The target is profilin from Endopterygota.

Target sequence: MKQFLGLKVTKEELAKIVQGFDNQDILTSGGVTLAGSRYIYLSGTDRVIRAKLGKFGVHCMKTQQAVVVSLYEDPIQPQQAASVVEKLGDYLITCGY

Starting nanobody, numbered sequentially along its chain: EVQLVESGGGLVQPGGSLRLSCAASGRTSGIAVVGWFRQAPGKGRELVASINIRSGSTYYPDSVEGRFTISRDNAKRMVYLQMNSLRAEDTAVYYCAALAPVPGGVFLSYWGQGTQVTVSS

In silico complex, binder last:
């Protein structure tokens, strides 16, 4: 029941994630908000943002033309979630996104 | 939103074949990429096939290249994974996943709940 389905993510929430790749302070100070839930920022690079709230995690990956946002739930470990999202994101890049 | 349901898993002998199906429902017109992942006990999820929904272009890791084939039927909103020459190490829960856009240049990932494949003599 706690799936990715039915996620009501707002345009403002997504814009902050996108901005957070260029200005990390937005996310380190305010967290990552997605569908009204505020996830605690864990780590990030210029291409990857990770955050967590309880058993739920958010992994964001930047491509050339898009950002991929994935919500995952325990028992998936952060490294496992990162590998999965990055492989899909890499394929999206080869598709011209 | 997008909902994914896998089917077609089961018990099969080594060397056998099985076809998995991933049915997509909801707002599916924007799905860009679908991938099949598997997770064996004690291991992480690994990608075994992906397909660009519009172009039909595919990708396979070396471990399944030549044995697995991903395909699509866009009219039926279905993605399939044909698995041939199955081995014991292919035993896992298989998940389909899709990337679909939302406003603002962002893609969200969607996951099914998985289907069990067991390869055993």
């Amino acid at each position: 029941m706690k799936q990715f389905l039915g996620l009501k993510v707002t345009k403002e929430e997504l814009a902050k994630i996108v901005q957070g790749f260029d200005n990390q302070d937005i996310l380190t100070s305010g967290g990552v908000t997605l569908a009204g839930s505020r996830y605690i920022y864990l780590s990030g690079t210029d291409r990857v943002i990770r955050a967590k709230l309880g058993k739920f995690g958010v992994h964001c990956m930047k491509t050339q033309q898009a950002v991929v946002v994935s919500l995952y739930e325990d028992p998936i470990q952060p490294q496992q979630a990162a590998s999965v999202v990055e492989k899909l994101g890499d394929y999206l890049i080869t598709c011209g996104y | 939103e997008v909902q994914l349901v896998e089917s077609g898993g089961g018990l099969v002998q080594p060397g056998g074949s099985l076809r998995l199906s991933c049915a997509a429902s909801g707002r599916t017109s924007g799905i860009a990429v679908v991938g099949w992942f598997r997770q064996a006990p004690g291991k992480g999820r690994e990608l075994v096939a992906s397909i660009n929904i519009r172009s039909g272009s595919t990708y396979y890791p070396d471990s399944v290249e030549g044995r697995f084939t991903i395909s699509r039927d866009n009219a039926k909103r279905m993605v399939y994974l044909q698995m041939n020459s199955l081995r014991a190490e292919d035993t896992a829960v298989y998940y389909c996943a899709a990337l679909a856009p939302v406003p603002g240049g962002v893609f969200l990932s969607y996951w099914g709940q998985g289907t069990q494949v067991t390869v055993s003599s």

All structures and effects on binding described here come from computation, and none has been measured.

The first design makes the change A32->N in the nanobody's CDR1, where alanine rests against the target's Y97. This is predicted to weaken binding. No reliable bound arrangement emerges, so the new contacts are unknown. A small methyl group may suit the edge of that aromatic ring better than a larger amide that needs hydrogen-bond partners. The starting sequence remains the template, the best design so far, on which each new change is made.

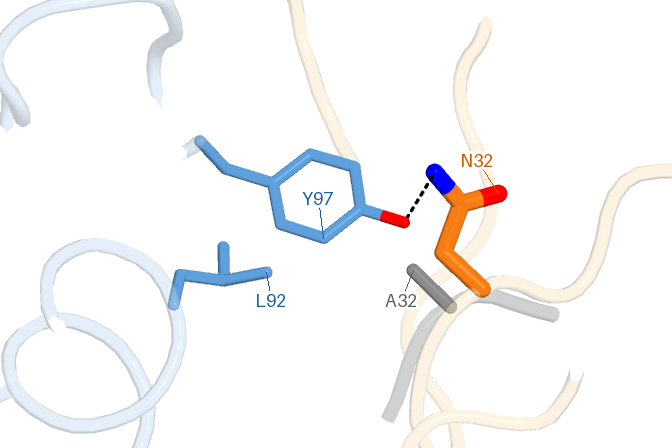
A32->N beside target L92 and Y97, with the old side chain in gray, the new one in orange and target residues in blue. Only one of the repeated predictions is pictured each time, with dashes for its possible hydrogen bonds; the text goes by what most predictions agree on, which may be fewer bonds.

Next comes L108->S in CDR3, replacing a leucine that lies against V69 on a strand of the target. The predicted effect is negative, and the complex cannot be modelled with confidence. Serine is short and polar, so it probably leaves bare a hydrophobic patch that leucine covers.

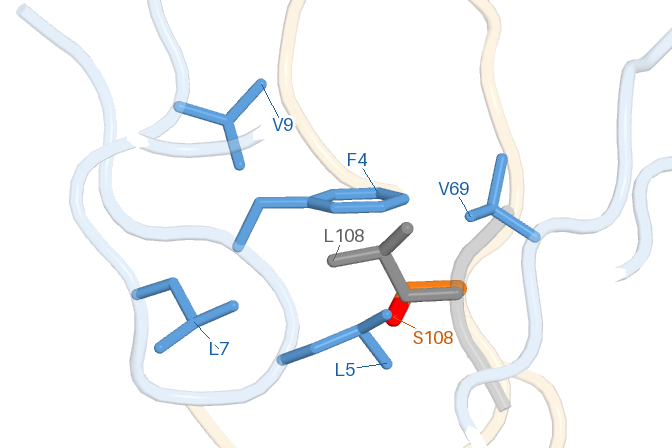
L108->S with target F4, L5, L7, V9 and V69.

L108->H exchanges the same leucine, the partner of target V69, for a ring. Binding is again predicted to weaken, with no dependable placement of the nanobody. Histidine supplies bulk, but its flat, polar ring is likely a poor substitute for an aliphatic side chain.

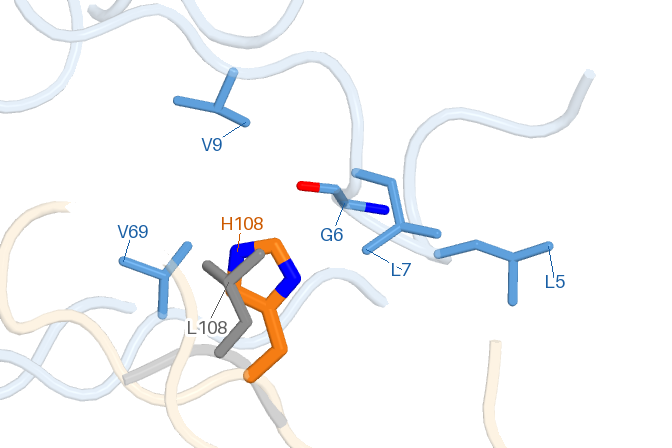
L108->H with target L5, G6, L7, V9 and V69.

With L108->I, the leucine on target V69 gives way to its isomer. This too is predicted to weaken binding, and the bound structure is uncertain. Isoleucine is similarly hydrophobic but branches closer to the backbone, which suggests that shape matters here as well as greasiness. The template keeps L108.

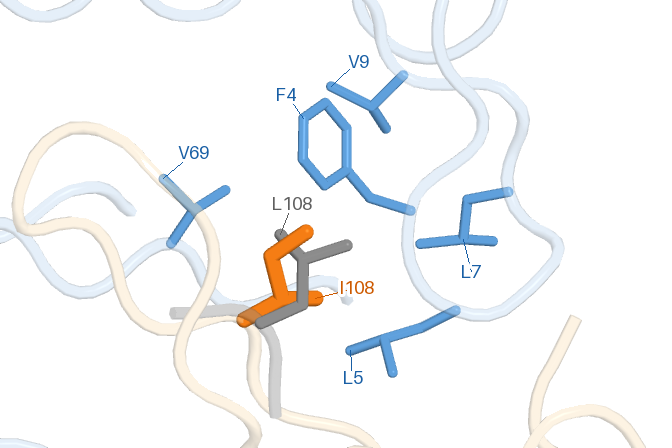
L108->I with target F4, L5, L7, V9 and V69.

The neighboring change is S109->A. This CDR3 serine makes a backbone-to-backbone hydrogen bond with target V69, and both touches and hydrogen-bonds to target S70. Predicted binding is essentially unchanged. Alanine preserves the backbone bond and the touch on S70 but loses the hydrogen bond to it. Meanwhile, the nanobody's W111 forms its own bond to S70 and its Y110 meets target F4, which may make up the difference. The change is not kept.

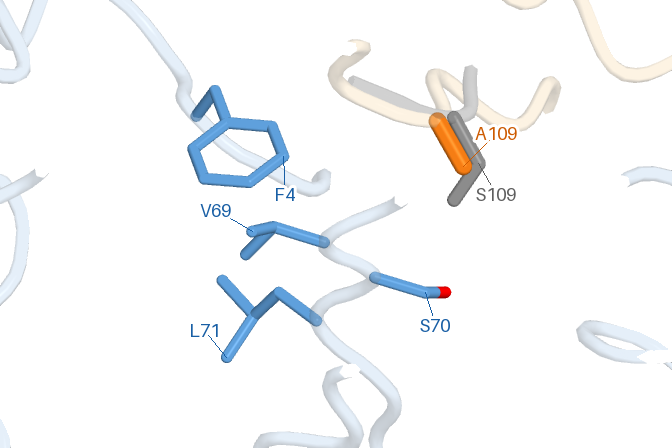
S109->A with target F4, V69, S70 and L71.

V34->T alters a CDR1 valine that has no persistent contact with the target. The change is predicted to strengthen binding. Threonine makes no lasting contact either, but the interface shifts around it. The nanobody's Y110 gains target F4, while its L47 leaves target K87, F107 leaves target V68, and S109 fits less closely against target S70, though their hydrogen bond survives. These contacts do not explain the gain. Putting a hydroxyl in place of a methyl may act indirectly on how the loops sit. T34 joins the template.

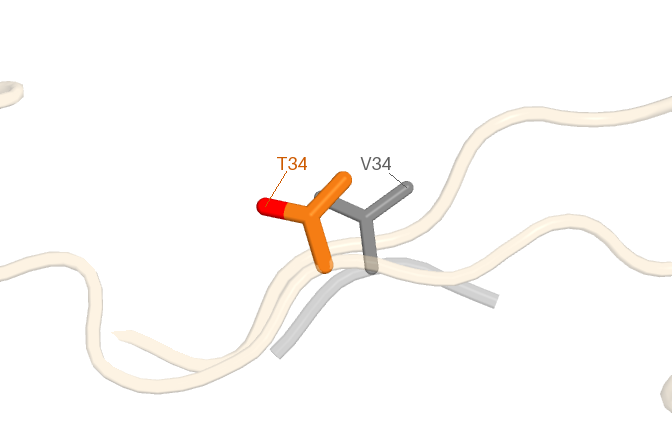
V34->T, with no target residue near enough to be drawn.

On this template, S109->D puts a negative charge in place of the serine that bonds to the backbone of target V69 and to target S70. The predicted effect is negative. Aspartate bonds to S70 and sits against it, but the backbone bond to V69 disappears. The nanobody's L108 trades target F4 for L5, its Y110 loses F4, and its Q3 loses L5. In this setting, the loosened strand pairing and lost contacts with F4 may outweigh what the carboxylate offers, and serine stays.

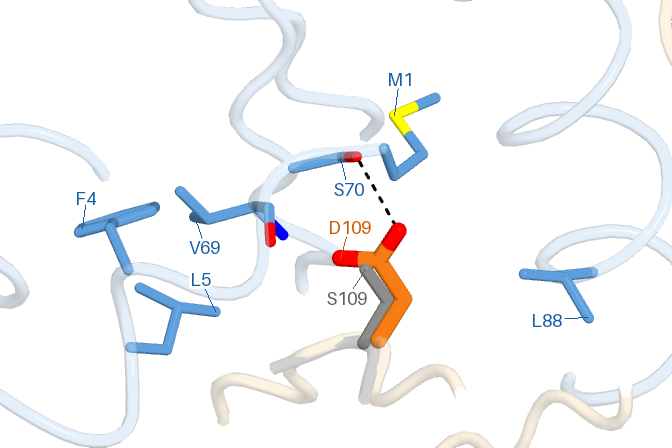
S109->D with target M1, F4, L5, V69, S70 and L88.

Y110->Q replaces the CDR3 tyrosine that leans on F4, near the target's N-terminus. Binding is predicted to weaken sharply, and no trustworthy complex is obtained. A flexible, polar glutamine presumably cannot reproduce the broad contact between aromatic rings. The tyrosine is retained.

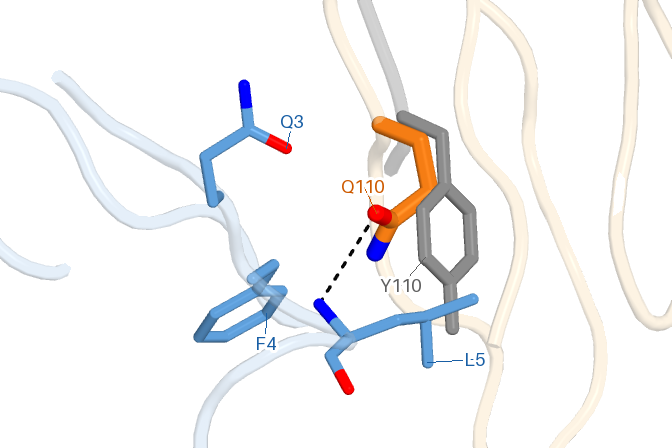
Y110->Q with target Q3, F4 and L5.

G104->L adds a side chain within the CDR3 loop, where glycine only grazes target V18. This design is predicted to strengthen binding. Leucine reaches L14 and A15 on a target helix, and the adjacent P103 now meets L14 as well. In the nanobody's framework, R45 gains target V84 and Q3 loses target L5. The likely benefit is that leucine covers nonpolar helix surface that glycine leaves open. The template now carries T34 and L104.

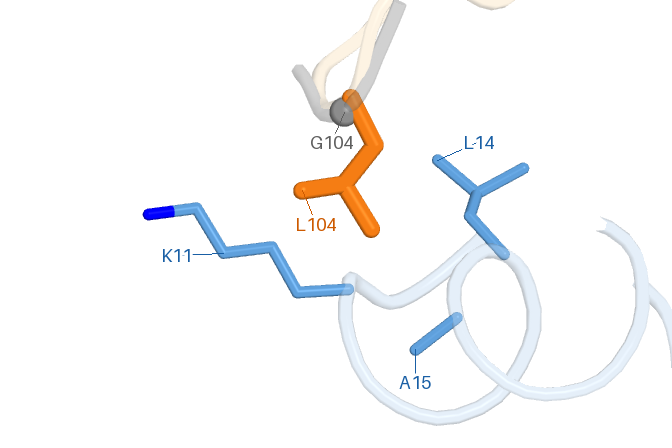
G104->L with target K11, L14 and A15.

One position earlier, P103->I replaces a proline that touches target K11 and L14. The predicted effect is strongly negative. Isoleucine touches those same residues, yet the nanobody's L104 loses L14 and A15, and its E1 loses target L5. Proline restricts the backbone, and may thereby hold the loop in a shape that presents L104 to the helix. A change can preserve its own contacts while costing a neighbor's, and this one is dropped.

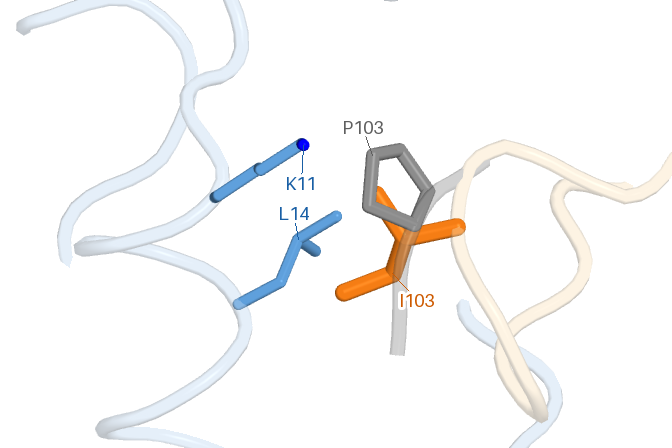
P103->I with target K11 and L14.

S109->G removes the side chain from the serine that hydrogen-bonds to target V69 and S70. A large loss of binding is predicted. The backbone bond to V69 persists, but the bond to S70 goes. Although the nanobody's W111 picks up a bond to S70 and F107 regains target V68, E1 loses its bond to target G6, P103 leaves target L14, and W111 leaves target M1. Since alanine was tolerated on the starting sequence, the missing hydroxyl is unlikely to be the whole cause. Glycine's flexibility may unsettle this stretch of CDR3, so the template stands.

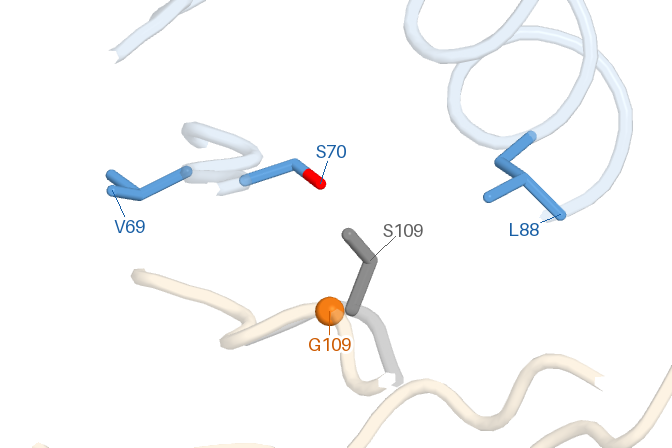
S109->G with target V69, S70 and L88.

In CDR2, S50->T adds a methyl to a serine that touches and hydrogen-bonds to Y91 on a target helix. Binding is predicted to stay about the same. Threonine remains against Y91 without the hydrogen bond, suggesting that the bond contributes little or that the extra methyl offsets its loss. S50 stays in the template.

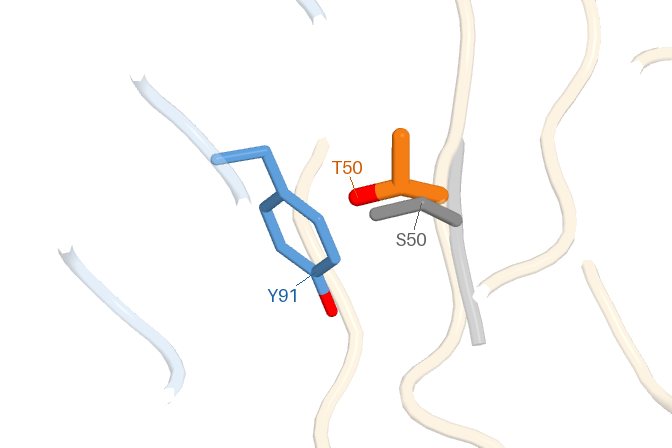
S50->T with target Y91.

V33->T changes a CDR1 valine that also sits against target Y91. The predicted effect is neutral. Threonine keeps that contact and the nanobody's A32 regains target Y97, while its E1 loses both its touch on target L5 and its bond to G6. The similar shapes of valine and threonine probably let either fit beside the tyrosine. This change is not carried forward.

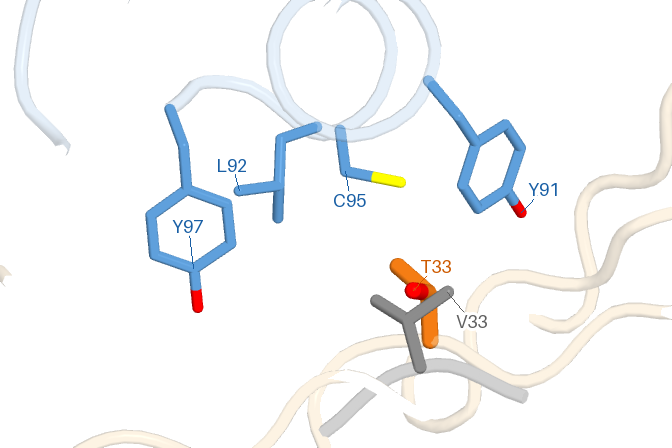
V33->T with target Y91, L92, C95 and Y97.

S109->I places a branched hydrophobic residue where serine bonds to target V69 and S70. It is predicted to weaken binding considerably. Isoleucine keeps the backbone bond to V69 and touches target V68, S70 and L88, but cannot hydrogen-bond through its side chain. The nanobody's L108 loses target F4, and its E1 loses target L5 and G6. The added bulk may push the nanobody away from the target's N-terminal segment, costing more than the new local contacts provide. Serine is kept.

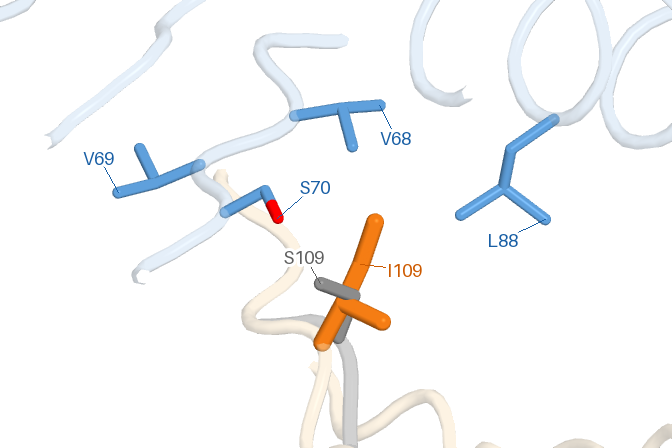
S109->I with target V68, V69, S70 and L88.

The next design is L108->N, at a leucine that in the current template touches both F4 and V69 of the target. The predicted effect is negative and large, with no credible bound structure. Asparagine has roughly leucine's branching but ends in a polar amide. Taken with serine, histidine and isoleucine, this suggests that the site needs both leucine's shape and its nonpolar character, and L108 remains.

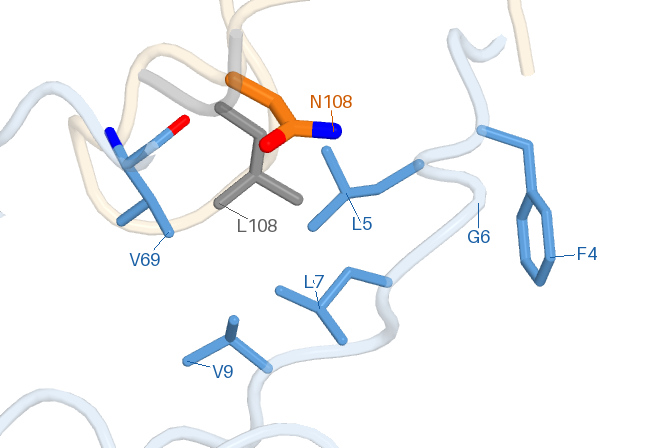
L108->N with target F4, L5, G6, L7, V9 and V69.

F107->L replaces a CDR3 phenylalanine whose ring contacts target A66, L92 and Y97 and whose backbone bonds to target V67 and V69. Weaker binding is predicted. Leucine keeps the backbone bonds, A66 and L92, and gains V68, but no longer reaches Y97. The nanobody's A32, V33 and S109 settle against target Y97, L92 and S70, respectively, while E1 loses target L5 and W111 loses target M1 and its backbone bond to target Q3. The larger aromatic ring probably fills this hollow better, and the template keeps it.

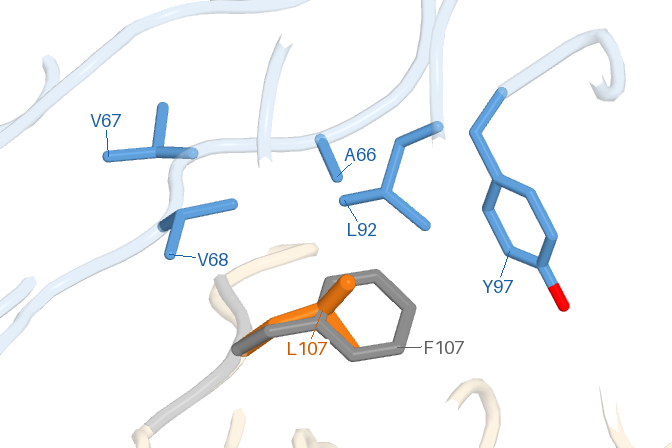
F107->L with target A66, V67, V68, L92 and Y97.

S109->D now returns on the template containing L104, again replacing the serine bonded to target V69 and S70. This time it is predicted to strengthen binding greatly. Aspartate hydrogen-bonds to S70 and lies against both S70 and L88 of the target, though the backbone bond to V69 is again absent. The nanobody's Q3 regains target L5, while R45 loses target V84 and P103 loses target L14. Unlike in the earlier aspartate design, L108 and Y110 hold on to target F4.

The two aspartate designs differ only at position 104, so L104 may anchor the loop in a way that accommodates the carboxylate, although the contacts do not fully explain the size of the reversal. A change can evidently behave differently once the template has moved on. D109 is carried forward.

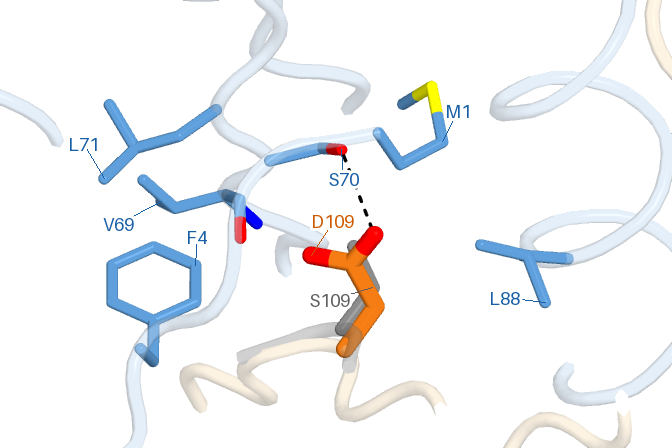
S109->D with target M1, F4, V69, S70, L71 and L88.

V106->Y enlarges a CDR3 valine nestled between L14 on the target's helix and V69 on its strand. This is predicted to weaken binding severely, leaving the nanobody without a convincing position on the target. Tyrosine is probably too large for the space, and may disturb the backbone pairing on either side of it. The valine stays.

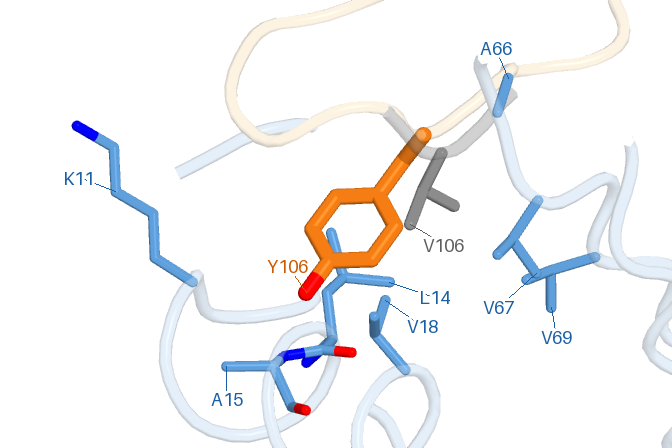
V106->Y with target K11, L14, A15, V18, A66, V67 and V69.

The best design overall carries V34->T + G104->L + S109->D. Its interface is modelled with confidence, and it is predicted to bind far more strongly than the starting nanobody.

Final sequence: EVQLVESGGGLVQPGGSLRLSCAASGRTSGIAVTGWFRQAPGKGRELVASINIRSGSTYYPDSVEGRFTISRDNAKRMVYLQMNSLRAEDTAVYYCAALAPVPLGVFLDYWGQGTQVTVSS

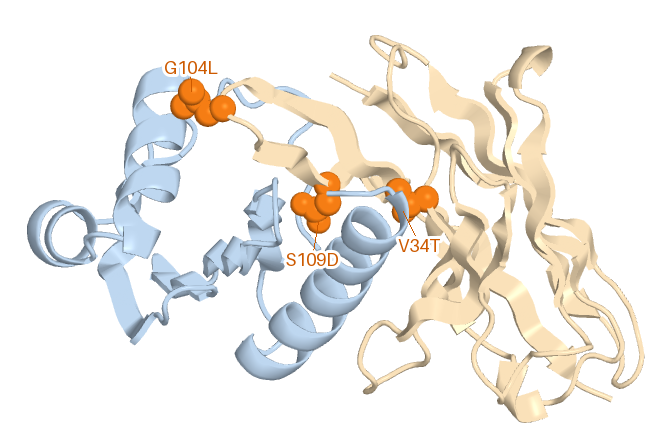
The whole final complex, with the target in pale blue, the nanobody in pale orange and the side chains that differ from the start as orange spheres.

Against this target, the predictions favor a CDR3 that pairs with the exposed strand, through backbone bonds from G105 and F107 to target V67 and V69, and covers the nonpolar surface on either side. They favor a compact V106 between target L14 and V69, an aromatic F107 against target A66, L92 and Y97, leucine specifically at 108 against target F4 and V69, and an aromatic Y110 on F4. At the nearby helix, proline at 103 and leucine at 104 are preferred for covering target K11, L14 and A15. Aspartate at 109, bonding to target S70, is favored only with L104 present.

Outside CDR3, the predictions favor a small residue at 32 and threonine at 34, which touches target Y91 in the final model, while threonine at 33 or 50 makes little difference. The nanobody's F37, L47, L99 and W111 cover the helix bearing target V84, K87, L88 and L92, and its N52 bonds to target T94, though these positions remain untested. The changes to avoid, by these predictions, are polar replacements at 32, 108 and 110, isoleucine at 103 or 108, a bulky ring at 106, leucine in place of the ring at 107, and glycine or isoleucine at 109.